User: Here is the target, a DUF306 domain-containing protein from Alphaproteobacteria: MTTALMMLAACATNGTGASPTGAASVSTLQEGEWRVENIRGAGVIDNLPATLLFGPDGRLSGNATCNRLIASYTVDGSKLTISPAGTTMMACPPALMDQERKLVDLLGKVSSYSIDHTGALVLTTTSGDKLVARR

And here is the starting minibinder: GYNVYAEIELSNGDIIEAYLYDDGTIYMAAYRIDGEDNYDALDQYDLDEVFDLAYAAIEDKYDAYLAAQ

Here is the predicted structure of the unmutated complex.
């Protein structure tokens, strides 16, 4: 039986009614560490950067605010799929845990990415929610 | 709560634990057992390697559960 754990969110339904958001560039995506600025329209907590690094080997790593995160990812044009994330199990104050939960939840639903004209990374979920990050 | 729990015993006797939660997140831990005591050992491992073990073990456990249906 090769039926895998059904841990991946569906990622193929992007684009119904969606506007173009910018250009896809896998070399830019993988070039360096991205600092998260905005999760679903909400700013992030100061002085505790959440970060994402898309390695050329298909490994996503970073700081989810309180815990370290690890996942695998694939890209095909502007399509971006992120595996279920693994995290460490540290406990932090509720506001930090809330931000971390929102970040990890969003990553599991991402279906596409783009680099906008200002150089920001925009991750878009199947429902159209967005995360914005910069170098 | 978690849906799936998996353990991986390493050759040195340490245990990797993985918990697949309802939201799809895999929580990871590593412990060293010394008699009756458990010690957090996660800092001694490369997190990339822990994740690979945890993910594979979670997949195997879930596949075995489905096959038993």
């Amino acid at each position: 039986m090769t039926t895998a754990l059904m841990m991946l969110a569906a990622c193929a339904t992007n684009g119904t009614g969606a506007s173009p958001t910018g250009a896809a560039s896998v070399s830019t995506l993988q070039e360096g560490e991205w600092r998260v600025e905005n999760i679903r329209g909400a700013g992030v907590i100061d002085n505790l950067p959440a970060t994402l690094l898309f390695g050329p080997d298909g490994r996503l790593s970073g700081n989810a605010t309180c815990n370290r995160l690890i996942a695998s990812y694939t890209v095909d044009g502007s399509k971006l799929t992120i595996s279920p994330a693994g995290t460490t199990m540290m406990a932090c104050p509720p506001a930090l845990m809330d931000q971390e939960r929102k970040l990890v939840d969003l990553l599991g639903k991402v279906s596409s990415y783009s680099i906008d004209h200002t150089g920001a990374l925009v991750l878009t979920t199947t429902s159209g929610d967005k995360l914005v990050a910069r170098r | 709560g978690y849906n799936v729990y998996a353990e991986i015993e390493l050759s040195n006797g340490d245990i990797i634990e993985a918990y697949l939660y309802d939201d799809g997140t895999i929580y990871m831990a590593a412990y060293r057992i010394d008699g009756e005591d458990n010690y957090d050992a996660l800092d001694q491992y490369d997190l990339d390697e822990v994740f690979d073990l945890a993910y594979a073990a979670i997949e195997d456990k879930y596949d075995a559960y489905l096959a038993a249906q």

How does it sit?

Advisor: The structures and outcomes here are all computed, and none has been checked by experiment. The binder's third strand pairs with the target, Ile26 and Met28 making backbone hydrogen bonds to target Ala85 and Thr87. Binder Tyr19 and Tyr27 rest against target Met89, and Leu42 against target Thr88. From the binder's helix, Leu47 and Phe51 cover a patch around target Ile70, while Asp48 and Asp52 form salt bridges with target Arg59.

User: Binder Asn3, in the first strand, has no stable contact with the target. Is binding lost with N3L?

Advisor: No, the prediction is a gain, and this variant becomes the incumbent. Leu3 makes no lasting contact either, but binder Phe51 now reaches target Arg59. Leucine suits strands better than asparagine, so it may steady the fold.

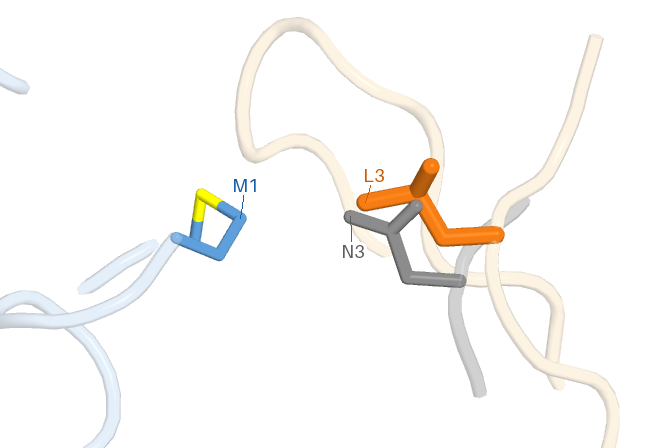
N3L near target Met1, with the old side chain gray, the new one orange and the target blue. The close-ups each come from a single predicted structure, whose polar contacts are dashed; the text counts only contacts that most of the models share.

User: Binder Met28 lies against target Gly86 and Thr87, and Leu47 against target Arg68, Ile70 and Thr88. What is the net effect of M28A/L47E?

Advisor: A large predicted loss, with no reliable placement on the target. Shortening one hydrophobic side chain and charging another probably undermines the packing, though their shares can't be separated.

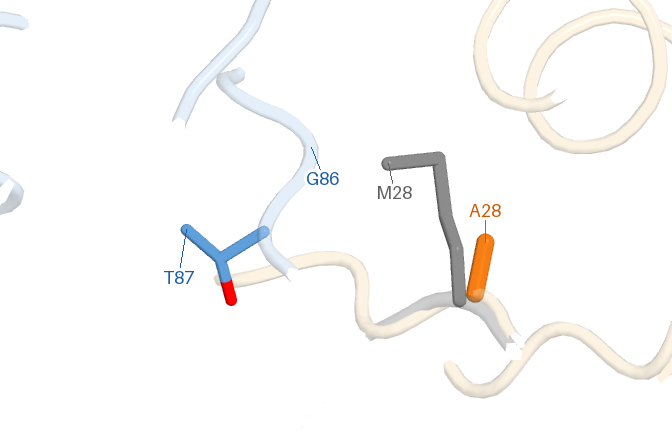
M28A laid onto the incumbent's pose, beside target Gly86 and Thr87.

User: In the incumbent's helix, Tyr55 touches target Pro84, while Leu66 has no regular partner on the target. Is binding worse or better with Y55M/L66S?

Advisor: Worse, as modelled. Neither new residue holds a contact, and binder Phe51 loses target Arg59. Aromatic rings stack well on proline, which may explain it, but Ser66 could also loosen the helix.

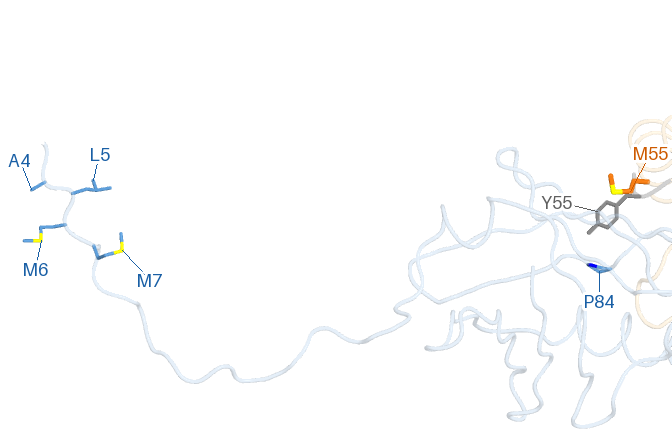
Y55M with target Pro84 and Ala4 through Met7.

User: Binder Gly24 only grazes target Pro84 and Ala85, and Asp52 pairs with target Arg59. Does G24I/D52Y cost binding?

Advisor: Yes, predicted binding falls sharply, and the docking becomes uncertain. Tyrosine cannot keep the salt bridge, and isoleucine may crowd a tight spot. Either could be responsible.

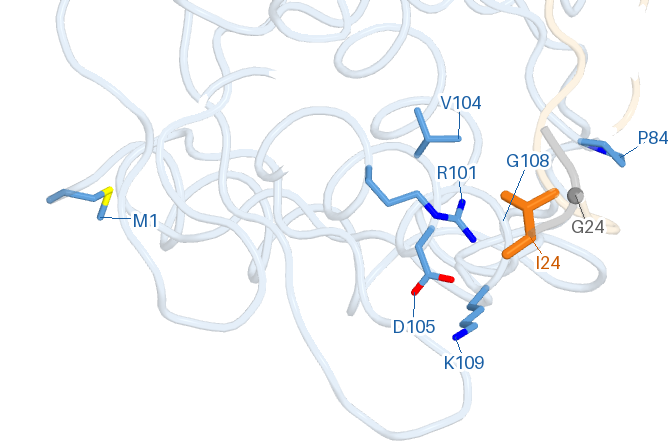
G24I among target residues including Pro84, Arg101 and Val104.

User: On the pairing strand, binder Thr25 touches target Val104, and Ile26 hydrogen-bonds to target Ala85 and Thr87. What does T25F/I26M do overall?

Advisor: It brings a large computed loss, with no trustworthy complex. Both original residues are beta-branched, which favors strands, so replacing them may weaken the pairing. Phenylalanine might also be too bulky.

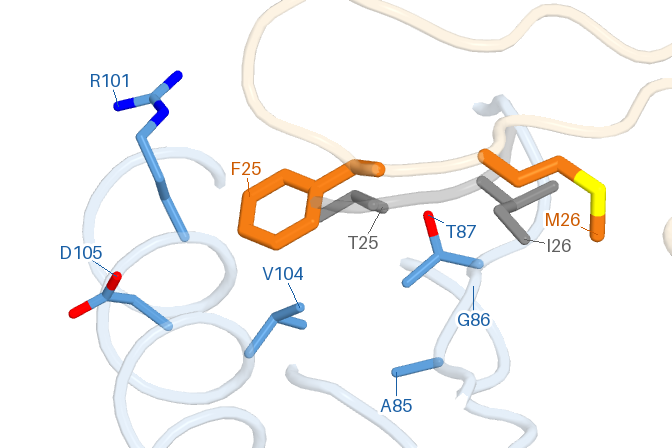
T25F/I26M beside target Ala85, Gly86, Thr87 and Val104.

User: Binder Phe51 contacts target Arg59, Ile70, Ala71 and Gly86, with Tyr55 nearby on target Pro84. Is F51M/Y55V worse or better?

Advisor: Much worse in the prediction, which finds no convincing arrangement. Removing both rings probably strips away a broad packing surface, and valine is also a poor helix former.

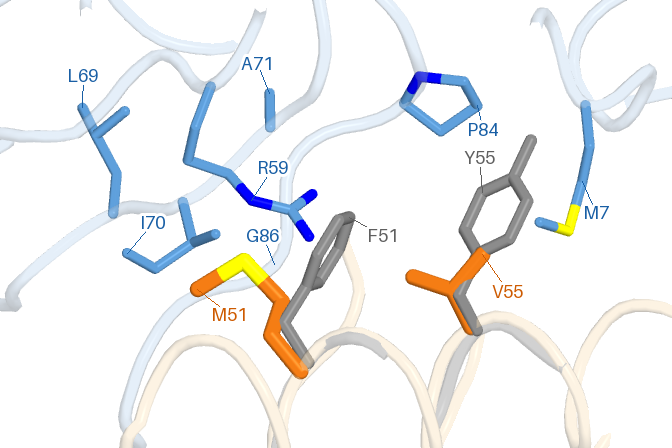
F51M/Y55V laid onto the incumbent's pose, near target Arg59, Ile70, Ala71 and Pro84.

User: G24W/L47V changes the binder glycine skimming target Pro84 and the leucine over target Ile70. Is binding lost?

Advisor: Yes, it is predicted to drop steeply, leaving the binder's position unresolved. Tryptophan may not fit, valine may not reach, or both.

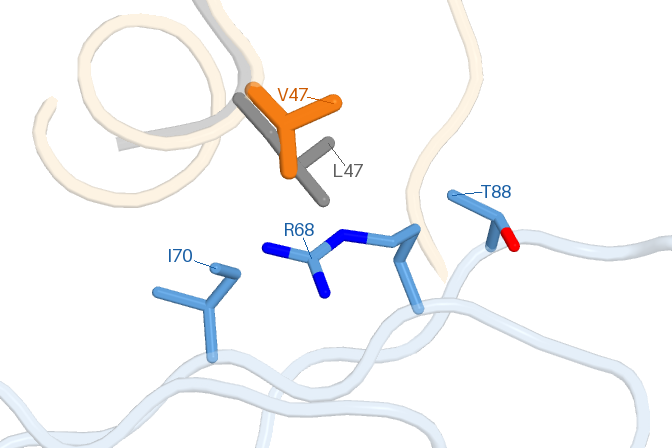
L47V with target Arg68, Ile70 and Thr88.

User: M28A/E59Q alters the methionine on target Gly86 and Thr87, plus binder Glu59, a helix residue without steady target contacts. What is the net effect?

Advisor: A large modelled loss, without a dependable bound structure. Losing the methionine's packing seems the likelier cause, although this pair doesn't isolate it.

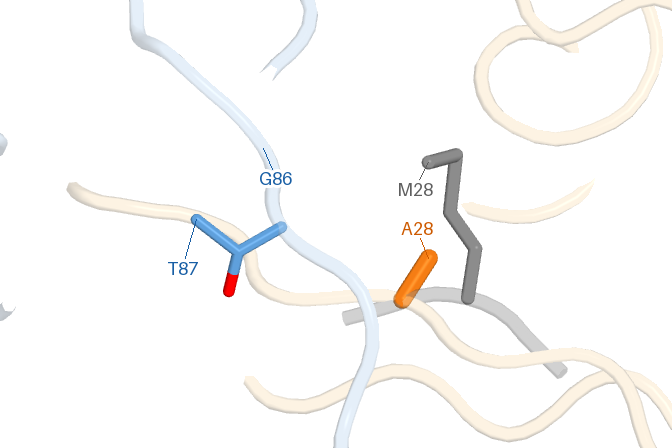
M28A beside target Gly86 and Thr87.

User: Binder Tyr5, in the first strand, makes no persistent target contact. Is binding worse or better with Y5R?

Advisor: Worse, by prediction. Arg5 also stays clear of the target, so the contacts don't explain it.

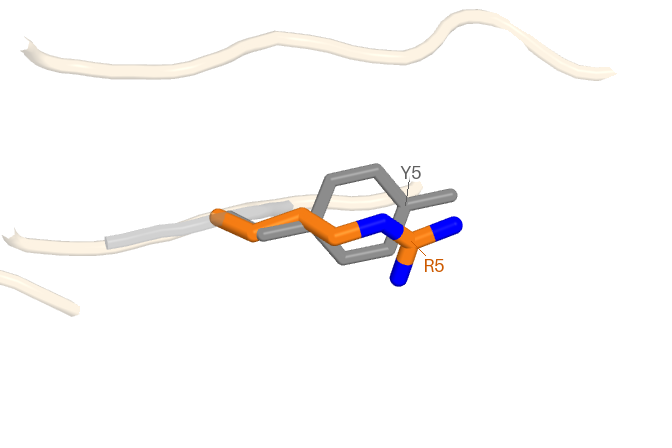
Y5R, with no target residue close enough to draw.

User: Binder Leu47 sits on target Arg68, Ile70 and Thr88. Is binding lost with L47I alone?

Advisor: Yes, computed binding declines severely, and no clear docking emerges. Isoleucine matches leucine in size and hydrophobicity but branches nearer the backbone. This suggests that the site needs leucine's shape, which fits the variants carrying valine or glutamate too.

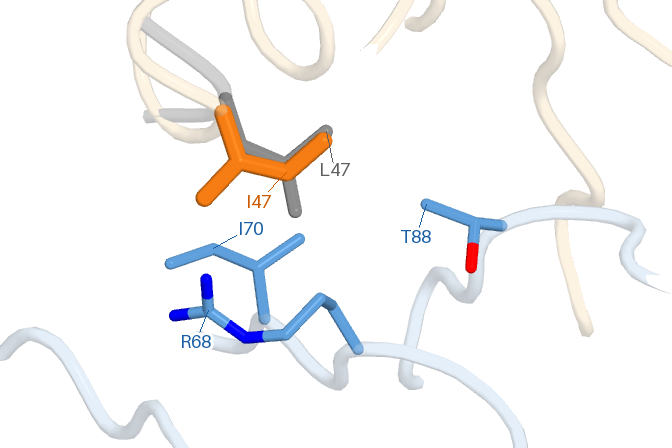
L47I against target Arg68, Ile70 and Thr88.

User: Binder Asn38, in the fourth strand, doesn't consistently touch the target. What is the net effect of N38P?

Advisor: A predicted loss. Pro38 adds no contact, and binder Tyr55 slips off target Pro84. Proline's restricted backbone might shift the helix indirectly.

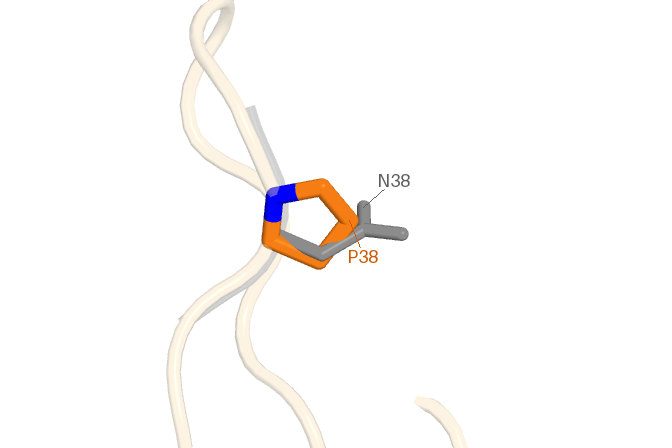
N38P, with no target residue within drawing range.

User: L3I/L47V changes binder Leu3, which lacks steady target contacts, and Leu47, on the target's Ile70 patch. Worse or better?

Advisor: Far worse, as computed, with the complex poorly defined. Valine branches early, like isoleucine, so position 47 is the main suspect. The effect of L3I itself is unknown.

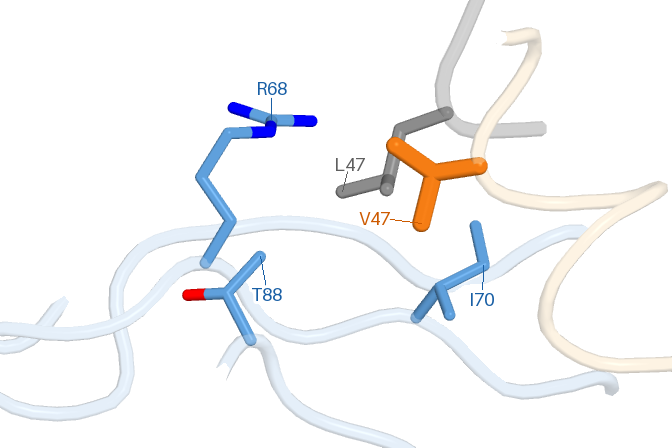
L47V facing target Arg68, Ile70 and Thr88.

User: M28K/L47E puts charges where the binder packs against target Gly86, Thr87 and Ile70. Does binding decline?

Advisor: Yes, greatly, in a prediction that settles on no binding mode. Glutamate could in principle pair with target Arg68, but burying charges probably costs more than that would return.

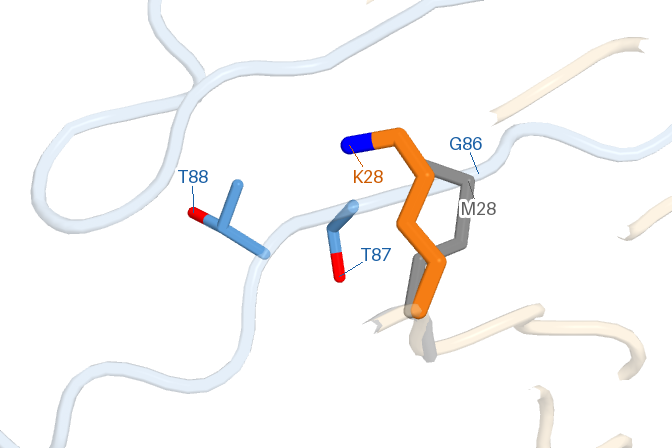
M28K laid onto the incumbent's pose, near target Gly86, Thr87 and Thr88.

User: Binder Glu59 has no lasting hold on the target. What comes of reversing its charge with E59K?

Advisor: A net loss in predicted binding. Lys59 finds no stable partner either, and the contacts offer no explanation.

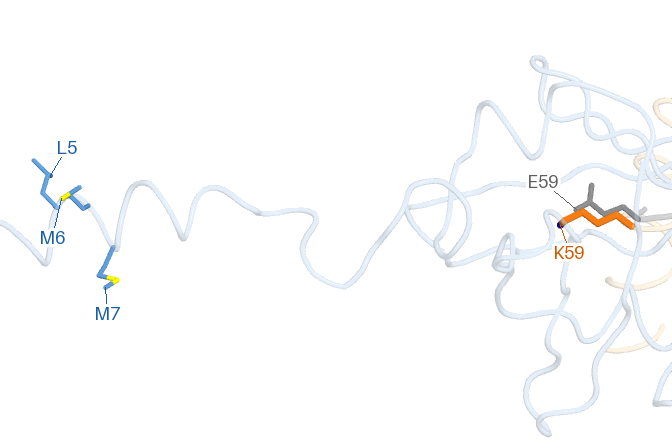
E59K near target Leu5, Met6 and Met7.

User: Binder Met28 packs against target Gly86 and Thr87 and bonds to the latter's backbone. Is M28N worse or better?

Advisor: Much worse, as modelled, with no credible placement. Asparagine has the same backbone groups, so the methionine side chain apparently matters, plausibly for its long nonpolar reach. That also fits the variants with alanine or lysine here.

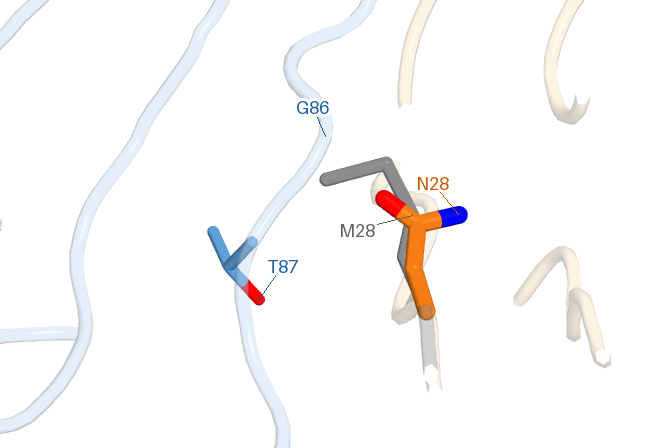
M28N laid onto the incumbent's pose, beside target Gly86 and Thr87.

User: T25I/E59K changes the binder threonine on target Val104 and the glutamate with no steady contact. Is binding lost?

Advisor: No, it is predicted to improve, and this variant becomes the incumbent. Ile25 keeps target Val104 and adds Gly86, while Lys59 still holds no contact. Since E59K alone fares worse, T25I probably supplies the gain. Isoleucine offers more nonpolar surface while retaining the beta-branching that phenylalanine lacks.

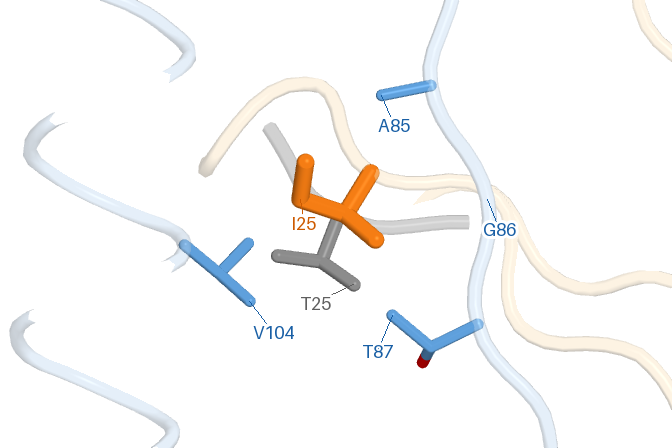
T25I with target Ala85, Gly86, Thr87 and Val104.

User: Binder Asn38 still makes no stable target contact. What is the net effect of N38P on this incumbent?

Advisor: Essentially none in the prediction, so the incumbent stays. Pro38 again makes no steady contact. The earlier penalty may depend on the surrounding sequence.

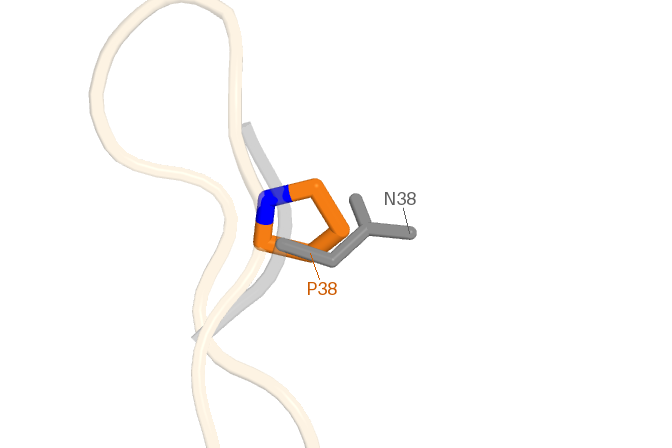
N38P in the new incumbent, with no target residue near enough to show.

User: Which design is best overall?

Advisor: The one carrying N3L/T25I/E59K, predicted to bind far better than the start, with a confidently modelled interface: GYLVYAEIELSNGDIIEAYLYDDGIIYMAAYRIDGEDNYDALDQYDLDEVFDLAYAAIKDKYDAYLAAQ

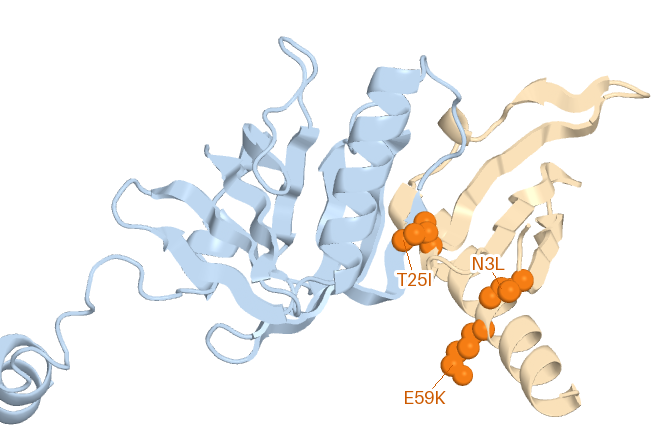
The final complex, with the target pale blue, the binder pale orange and the side chains changed by N3L/T25I/E59K as orange spheres.

User: What does this target want from a binder?

Advisor: The predictions favor a strand that pairs with target Ala85 and Thr87 through binder positions 26 and 28. Its side chains should be hydrophobic, with isoleucine at 25 against target Gly86 and Val104, and methionine at 28. On the helix, they favor leucine specifically at 47, over target Arg68, Ile70 and Thr88.

The best design also keeps Phe51 spanning target Ile70 and Gly86, Tyr55 on target Pro84, Asp48 and Asp52 facing target Arg59, and Tyr19 and Tyr27 on target Met89, though none of these is varied alone. The predictions argue against short or polar residues at 28, beta-branching or charge at 47 and, less certainly, bulk at 24.